Side-chain changes in a nanobody against a bacterial peptidase C39 domain-containing protein

The starting design is a 113-residue nanobody (VHH) that sits against a mostly helical patch of its target, a bacterial peptidase C39 domain-containing protein. All structures and binding outcomes here are predictions, with no affinity measurements behind them.

Target sequence: MLEPVVQEEATGCGIASVANILGKTYSEMKAVANAMGIHAPDKSLWSDTQYVRRMLSSAGVKTSADETPFESWEALPNLALLSIKHHQEEGKDYWHWVVFKRVGGQPFVLDSASYLPSNIRQDFDAMQPKWFIEVENA

Starting nanobody: EVQLVESGGGVVQPGGSLRLSCVASRISYNMLVMAWYRQTPGNQRDWLATIILEGGAAYADSVKGRFTVSRDNAKNTVYLQMNSLRPEDTALYYCRDFFRDYWGQGTLVTVSS

In silico complex, binder last:
Amino acid sequence: MLEPVVQEEATGCGIASVANILGKTYSEMKAVANAMGIHAPDKSLWSDTQYVRRMLSSAGVKTSADETPFESWEALPNLALLSIKHHQEEGKDYWHWVVFKRVGGQPFVLDSASYLPSNIRQDFDAMQPKWFIEVENA
Amino acid sequence: EVQLVESGGGVVQPGGSLRLSCVASRISYNMLVMAWYRQTPGNQRDWLATIILEGGAAYADSVKGRFTVSRDNAKNTVYLQMNSLRPEDTALYYCRDFFRDYWGQGTLVTVSS
């Protein structure tokens, strides 16, 4: 049922998160991203939230216009892009993209990081999301 | 249901060129992200190229520089221009609506002397 994507590029969590939402492999979604001029190694994207919206829009999937502050896991919409592992370097914000999804009412986080023992996570207390983007089903 | 219809396949000599077309059957069908694949008997379909609505494209290394994907949005058509064809390009060529997972029936390309 859940078939999580593992990112195939060191900075590919945004592409992998969109792939998770759209039910594509990493390499399939990378082809679309690259056709749009979106490349995982492009450091200008590491503090940017718009490129994930562009990729979802190319599939006809709508997202909320702004990032919404995280309040609680219970308050999240049924499908969202989350920012975790927030940190600052030289005054810029950076983060890791993950996907929050409810399946049959049960919450999961799809985390594409290649070093994880499982890319389907429910260790919610270990993750400290800062904000989210709601993703609408198309 | 939408039907995607490929055309333009045929028999060509090595070094030759062909232009494939992919047309959607429904009026008002919006081709967003389209891709080309090919398949030889007994093998999986191989990705060749992807094109977005705005015309940006990405290619597999095996065809980069020889194949060009393009689109005419007014005609609801996507093309694959294939140049410098080789015998190993012999395959059934498919277009795909990438996100909706619609596939055409394929058009056969044979490269032989």
């Amino acid at each position: 049922m859940l078939e999580p994507v593992v990112q195939e590029e060191a900075t590919g969590c945004g592409i992998a998160s969109v792939a998770n939402i759209l039910g594509k492999t990493y390499s399939e979604m990378k082809a679309v991203a690259n056709a749009m001029g979106i490349h995982a190694p492009d450091k200008s994207l590491w503090s940017d939230t718009q490129y994930v919206r562009r990729m979802l829009s190319s599939a006809g999937v709508k997202t909320s216009a702004d990032e919404t502050p995280f309040e609680s896991w219970e308050a999240l919409p049924n499908l969202a892009l989350l920012s975790i592992k927030h940190h600052q370097e030289e005054g810029k914000d950076y983060w890791h993209w993950v996907v929050f999804k409810r399946v049959g009412g049960q919450p999961f986080v799809l985390d594409s990081a290649s070093y994880l023992p499982s890319n389907i996570r429910q260790d919610f207390d270990a993750m400290q999301p800062k904000w989210f983007i709601e993703v609408e089903n198309a | 249901e939408v039907q995607l219809v490929e055309s333009g396949g045929g028999v060509v000599q090595p070094g030759g060129s062909l232009r494939l077309s992919c047309v959607a059957s429904r009026i008002s069908y919006n081709m967003l992200v389209m891709a080309w694949y090919r398949q030889t008997p007994g093998n999986q379909r191989d990705w060749l190229a992807t094109i977005i609505l705005e015309g940006g494209a990405a290619y597999a290394d095996s065809v980069k520089g020889r194949f060009t994907v393009s689109r005419d949005n007014a005609k609801n058509t996507v093309y694959l221009q294939m140049n410098s064809l080789r015998p190993e390009d012999t395959a059934l060529y498919y277009c795909r609506d990438f996100f909706r997972d619609y596939w055409g029936q394929g058009t056969l390309v044979t490269v032989s002397s």

Residues are numbered sequentially along each chain, not by an antibody scheme. In the binder's CDR3, Phe99 rests among target Leu22, Lys24, Met29, Val32, Ser58 and Ala59, while binder Arg96, Phe98 and Asp101 gather around the target's loop residue Lys24 and helical Glu28. Thr50, Ile52 and Ala58 of CDR2, with framework Trp47, cover the target helix from Ala31 to Met36. Val33 of CDR1 lies against target Val32 and Ser58.

Round 1 changes binder Leu32 to Trp and Phe98 to Gly, and the design ranks far lower than the start. Leu32 only grazes target Ser58, but Phe98 lies against target Lys24, Glu28 and Val32 and makes a backbone hydrogen bond to Lys24. The variant has no reliable placement. Glycine may strip away packing and loosen CDR3, though the bulky tryptophan could also contribute.

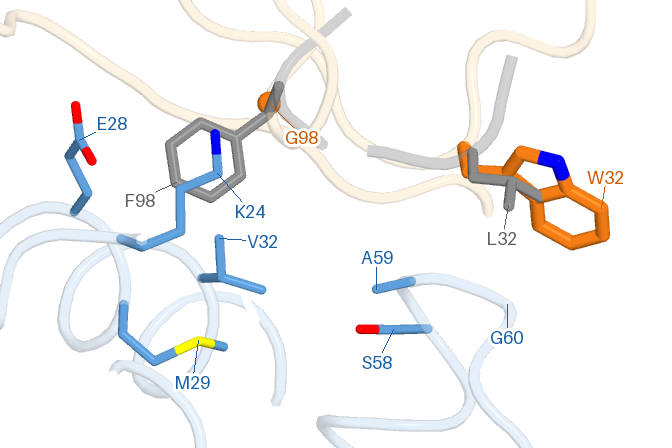
Phe98 to Gly and Leu32 to Trp, with old side chains gray, new ones orange, and target residues, including Lys24, Glu28, Val32 and Ser58, blue. In every panel, a dashed line is a polar contact in that particular model; only those that persist from model to model count as bonds in the text.

In round 2, binder Leu32 to Gln is predicted to boost binding, and this design becomes the running best. Glutamine, like leucine, only brushes target Ser58, and binder Phe99 loses its contact with target Met29. These contacts do not explain the gain, although a polar side chain may suit this peripheral position better.

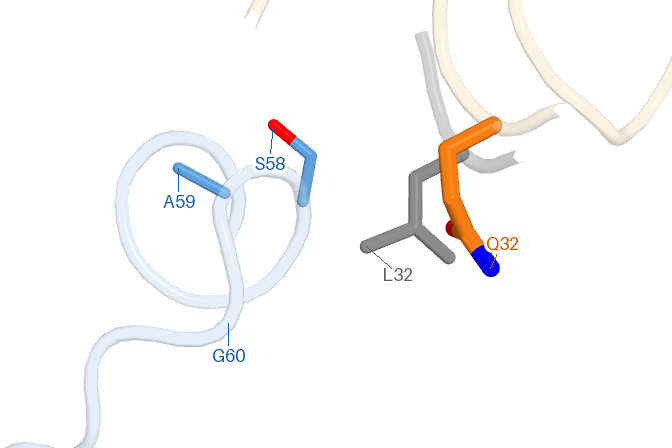
Leu32 to Gln beside target Ser58, Ala59 and Gly60.

Round 3 pairs Gly56 to Ile with Ala57 to Asn in CDR2, and predicted affinity is much lower. Both original residues skim target Ala35, and the variant cannot be placed with confidence. The loop may need small residues here, or the backbone angles that glycine allows.

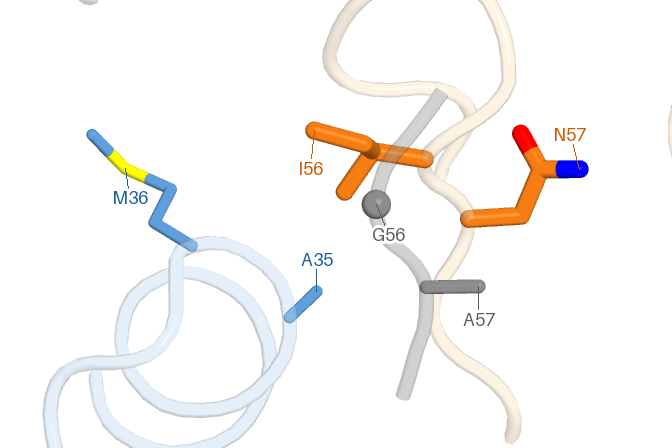
Gly56 to Ile and Ala57 to Asn near target Ala35 and Met36.

With binder Asn30 to Arg and Phe98 to Leu in round 4, the modelled interaction gets stronger, and both changes are carried forward. Position 30, in CDR1, has no stable target contact before or after. Leu98 keeps the backbone hydrogen bond to target Lys24 and the packing against Glu28, but gives up the ring's packing against Lys24 and Val32. Binder Phe99 regains target Met29 and loses Ser58. A smaller neighbour may let Phe99 settle differently, but neither change can be credited alone.

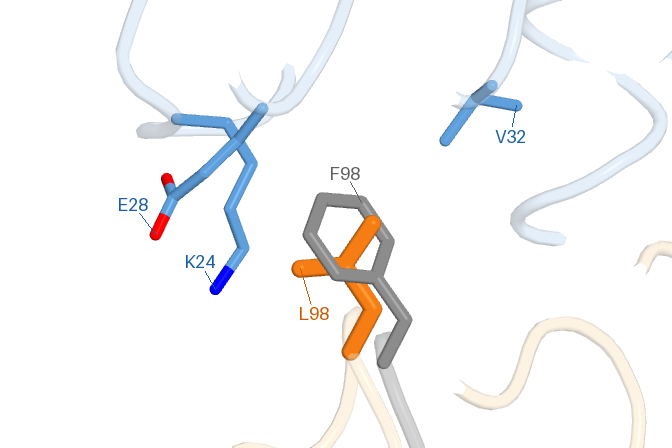
Phe98 to Leu with target Lys24, Glu28 and Val32.

Round 5, Val33 to Phe in CDR1, is predicted to diminish binding sharply. In the running best, valine lightly touches target Val32 and Ser58, whereas the variant finds no dependable pose. The gap there is probably too narrow for an aromatic ring.

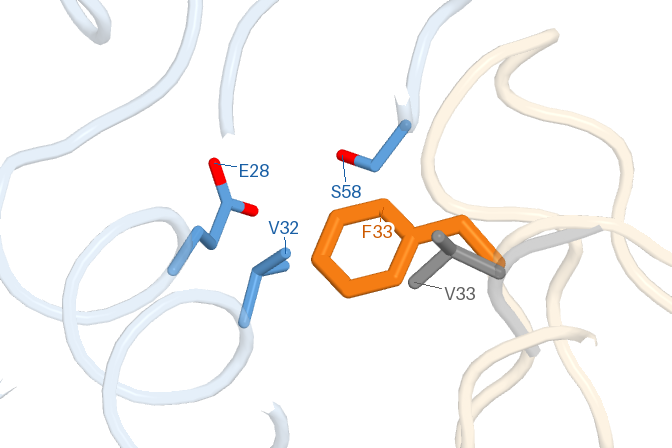
Val33 to Phe, overlaid on the earlier pose, with target Glu28, Val32 and Ser58.

Changing binder Ala58 to Met in round 6 makes the modelled interaction much weaker. The alanine methyl group fits against target Ala31, Asn34 and Ala35, and with methionine the binder's position becomes uncertain. This suggests that CDR2 approaches the helix too closely to accommodate a long side chain.

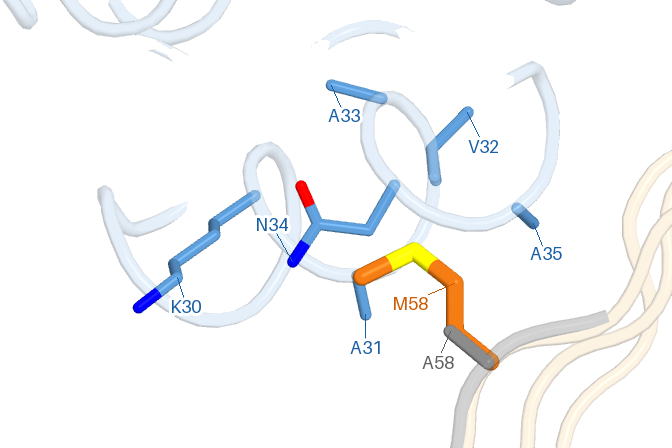
Ala58 to Met, overlaid on the earlier pose, with target Ala31, Asn34 and Ala35.

In round 7, binder Arg96 to Ile ranks far lower. Arginine forms a salt bridge with target Glu28 while lying near the like charge of target Lys24. Isoleucine makes no lasting target contact, so the salt bridge appears to be worth more than any relief from repulsion.

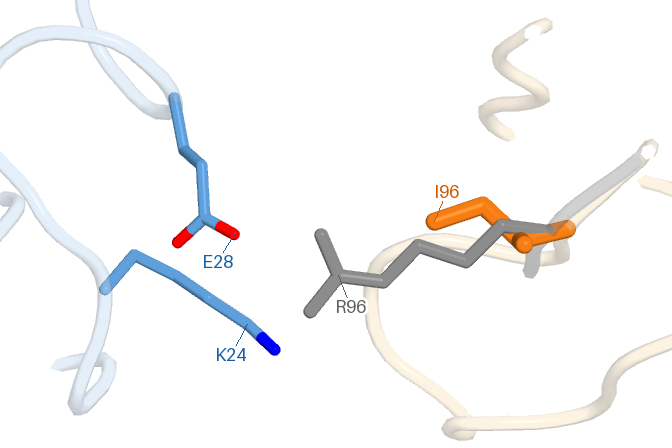
Arg96 to Ile with target Lys24 and Glu28.

Round 8 combines binder Leu98 to Phe with Asp101 to Asn, and predicted affinity is lower. The restored ring again meets target Lys24 and Val32, and binder Phe99 recovers target Ser58. Neutral Asn101, however, loses the aspartate's salt bridge to target Lys24 and holds no other contact. The lost charge pair plausibly outweighs the added packing, although reversing position 98 may carry its own cost.

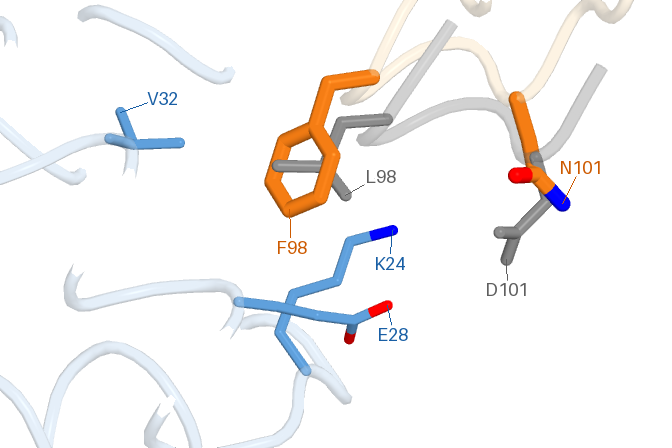
Leu98 to Phe and Asp101 to Asn with target Lys24, Glu28 and Val32.

Round 9 changes binder Gln32 to Gly and Leu53 to Arg, and the design ranks higher, becoming the running best. Neither the CDR1 position nor the CDR2 position holds a steady contact with the target before or after, so the contacts leave this result unexplained. An indirect effect on loop shape or surface charge is possible.

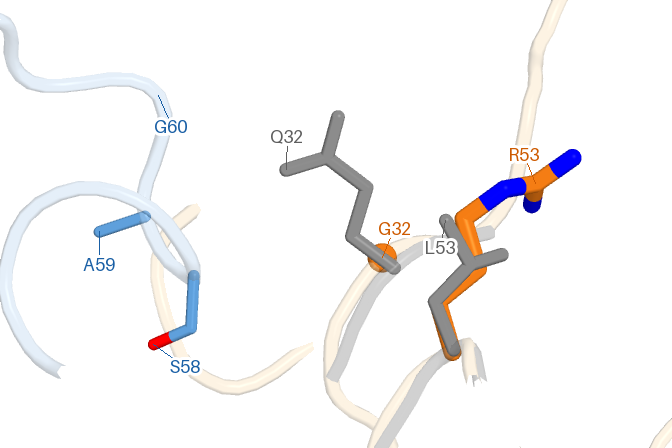
Gln32 to Gly and Leu53 to Arg with target Ser58, Ala59 and Gly60.

Binder Gly56 to Ile and Ala58 to Asn, in round 10, are predicted to diminish binding greatly. Gly56 sits at the edge of target Ala35, and Ala58 lies snugly against target Ala31, Asn34 and Ala35. No convincing complex emerges for the variant. Crowding against the helix would fit rounds 3 and 6 as well, though these two changes cannot be separated.

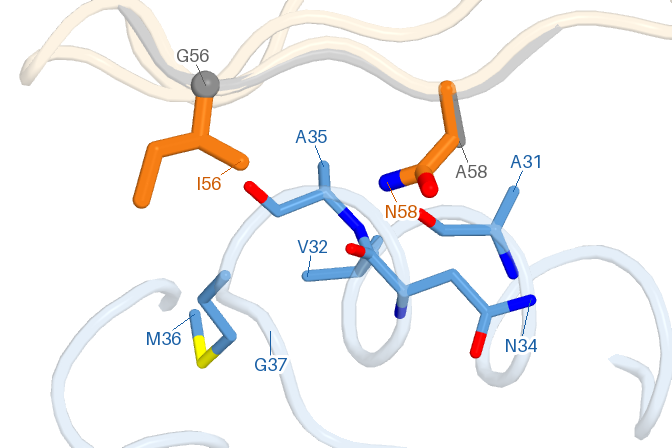
Ala58 to Asn and Gly56 to Ile, overlaid on the earlier pose, with target Ala31, Asn34, Ala35 and Met36.

In round 11, binder Phe99 to Met and Asp101 to Arg leave the modelled interaction far weaker. Phe99 spans the largely nonpolar surface around target Leu22, Met29, Val32 and Ala59, and Asp101 pairs with target Lys24. The variant has no trustworthy pose. Flexible methionine may cover that surface less well than a flat ring, and arginine would bring a positive charge toward the lysine.

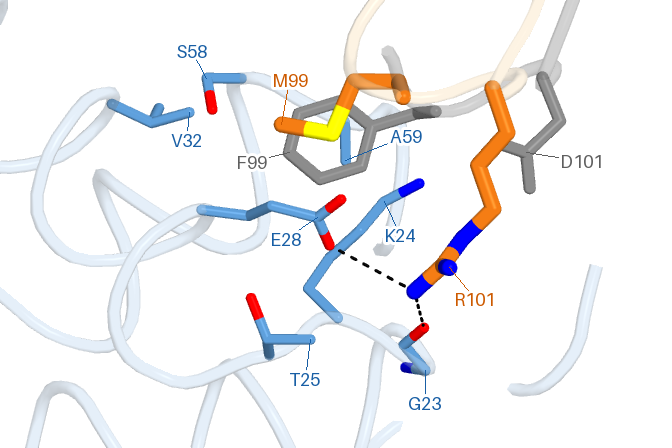
Phe99 to Met and Asp101 to Arg with target Lys24, Glu28, Val32, Ser58 and Ala59.

Round 12 changes binder Leu98 to Gln, and predicted affinity is lower. The backbone hydrogen bond to target Lys24 survives, but the packing that leucine makes against target Lys24 and Glu28 in the running best disappears. Binder Ala58 also loses target Ala31. A nonpolar side chain seems better suited to lying along the carbon stems of those two charged residues.

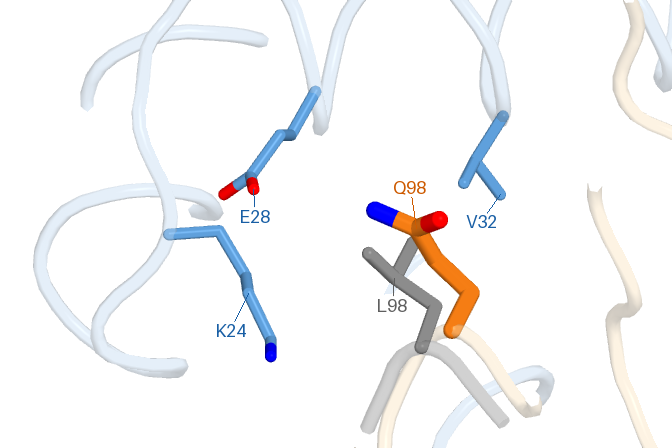
Leu98 to Gln with target Lys24, Glu28 and Val32.

With binder Ile52 to Leu and Phe99 to Gln, the round 13 design ranks far lower. Ile52 rests on target Ala35 and Met36, and Phe99 on the patch around target Leu22, Met29 and Val32. Where the variant sits is uncertain. A polar amide on that hydrophobic patch is a likely cause, but altered branching at position 52 may also matter.

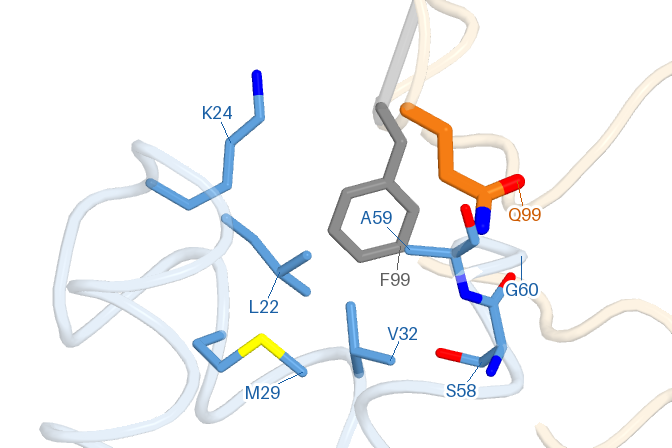
Phe99 to Gln, overlaid on the earlier pose, with target Leu22, Lys24, Met29, Val32 and Ala59.

In round 14, binder Thr50 to Tyr gives a much lower predicted affinity. Threonine tucks against target Ala31 and Val32, whereas tyrosine meets target Gln106 and Phe108, with the nanobody in a different pose. The large ring presumably cannot fit within the original interface.

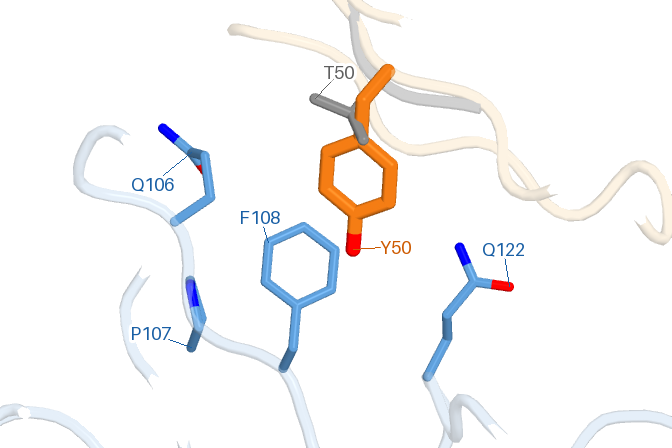
Thr50 to Tyr, with the earlier binder overlaid on the new pose, near target Gln106, Pro107 and Phe108.

Round 15 changes binder Gly56 to Tyr and Ala57 to Phe, and the modelled interaction gets much weaker. The original residues make only glancing contact with target Ala35, and the aromatic pair yields no reliable placement. Bulk here may distort CDR2 or hold it away from the helix.

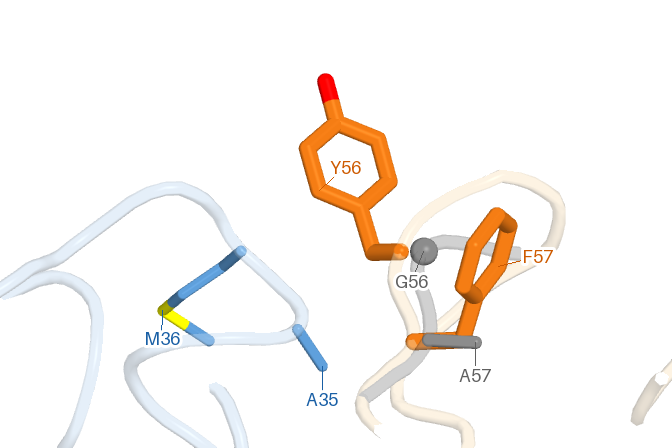
Gly56 to Tyr and Ala57 to Phe, overlaid on the earlier pose, near target Ala35 and Met36.

The best design overall comes from round 9. It ranks far higher than the start and has a confidently predicted interface. Its net changes are Asn30 to Arg, Leu32 to Gly (by way of Gln), Leu53 to Arg and Phe98 to Leu.

Final nanobody: EVQLVESGGGVVQPGGSLRLSCVASRISYRMGVMAWYRQTPGNQRDWLATIIREGGAAYADSVKGRFTVSRDNAKNTVYLQMNSLRPEDTALYYCRDLFRDYWGQGTLVTVSS

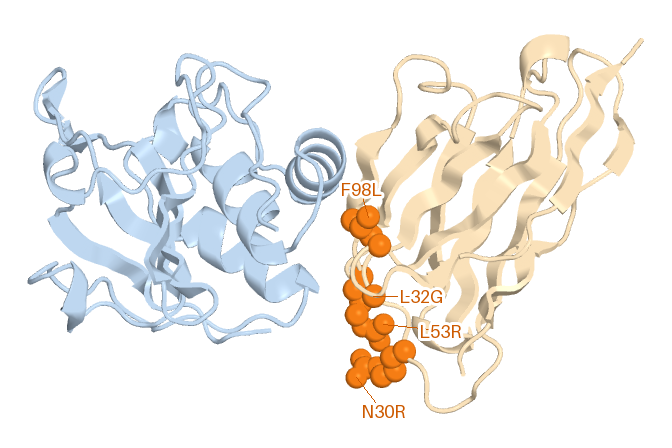
The final complex, with the target pale blue, the binder pale orange, and side chains that differ from the start as orange spheres.

Against this target, the predictions favor a binder with aromatic Phe99 on the hydrophobic patch around target Leu22, Met29 and Val32, and with Arg96 and Asp101 pairing with target Glu28 and Lys24, respectively. Binder position 98 does best with a nonpolar side chain such as leucine. Along the target helix, the favored arrangement has compact binder Thr50 and Ala58 beside hydrophobic Trp47 and Ile52. Binder positions 30, 32 and 53 lie outside the main contacts and accept change, with Arg, Gly and Arg in the best design. The predictions argue against added bulk at binder positions 33, 50 and 56 to 58, against polar replacements at 98 and 99, and against losing either salt bridge, although the evidence for 56, 57, 99 and 101 comes only from paired changes.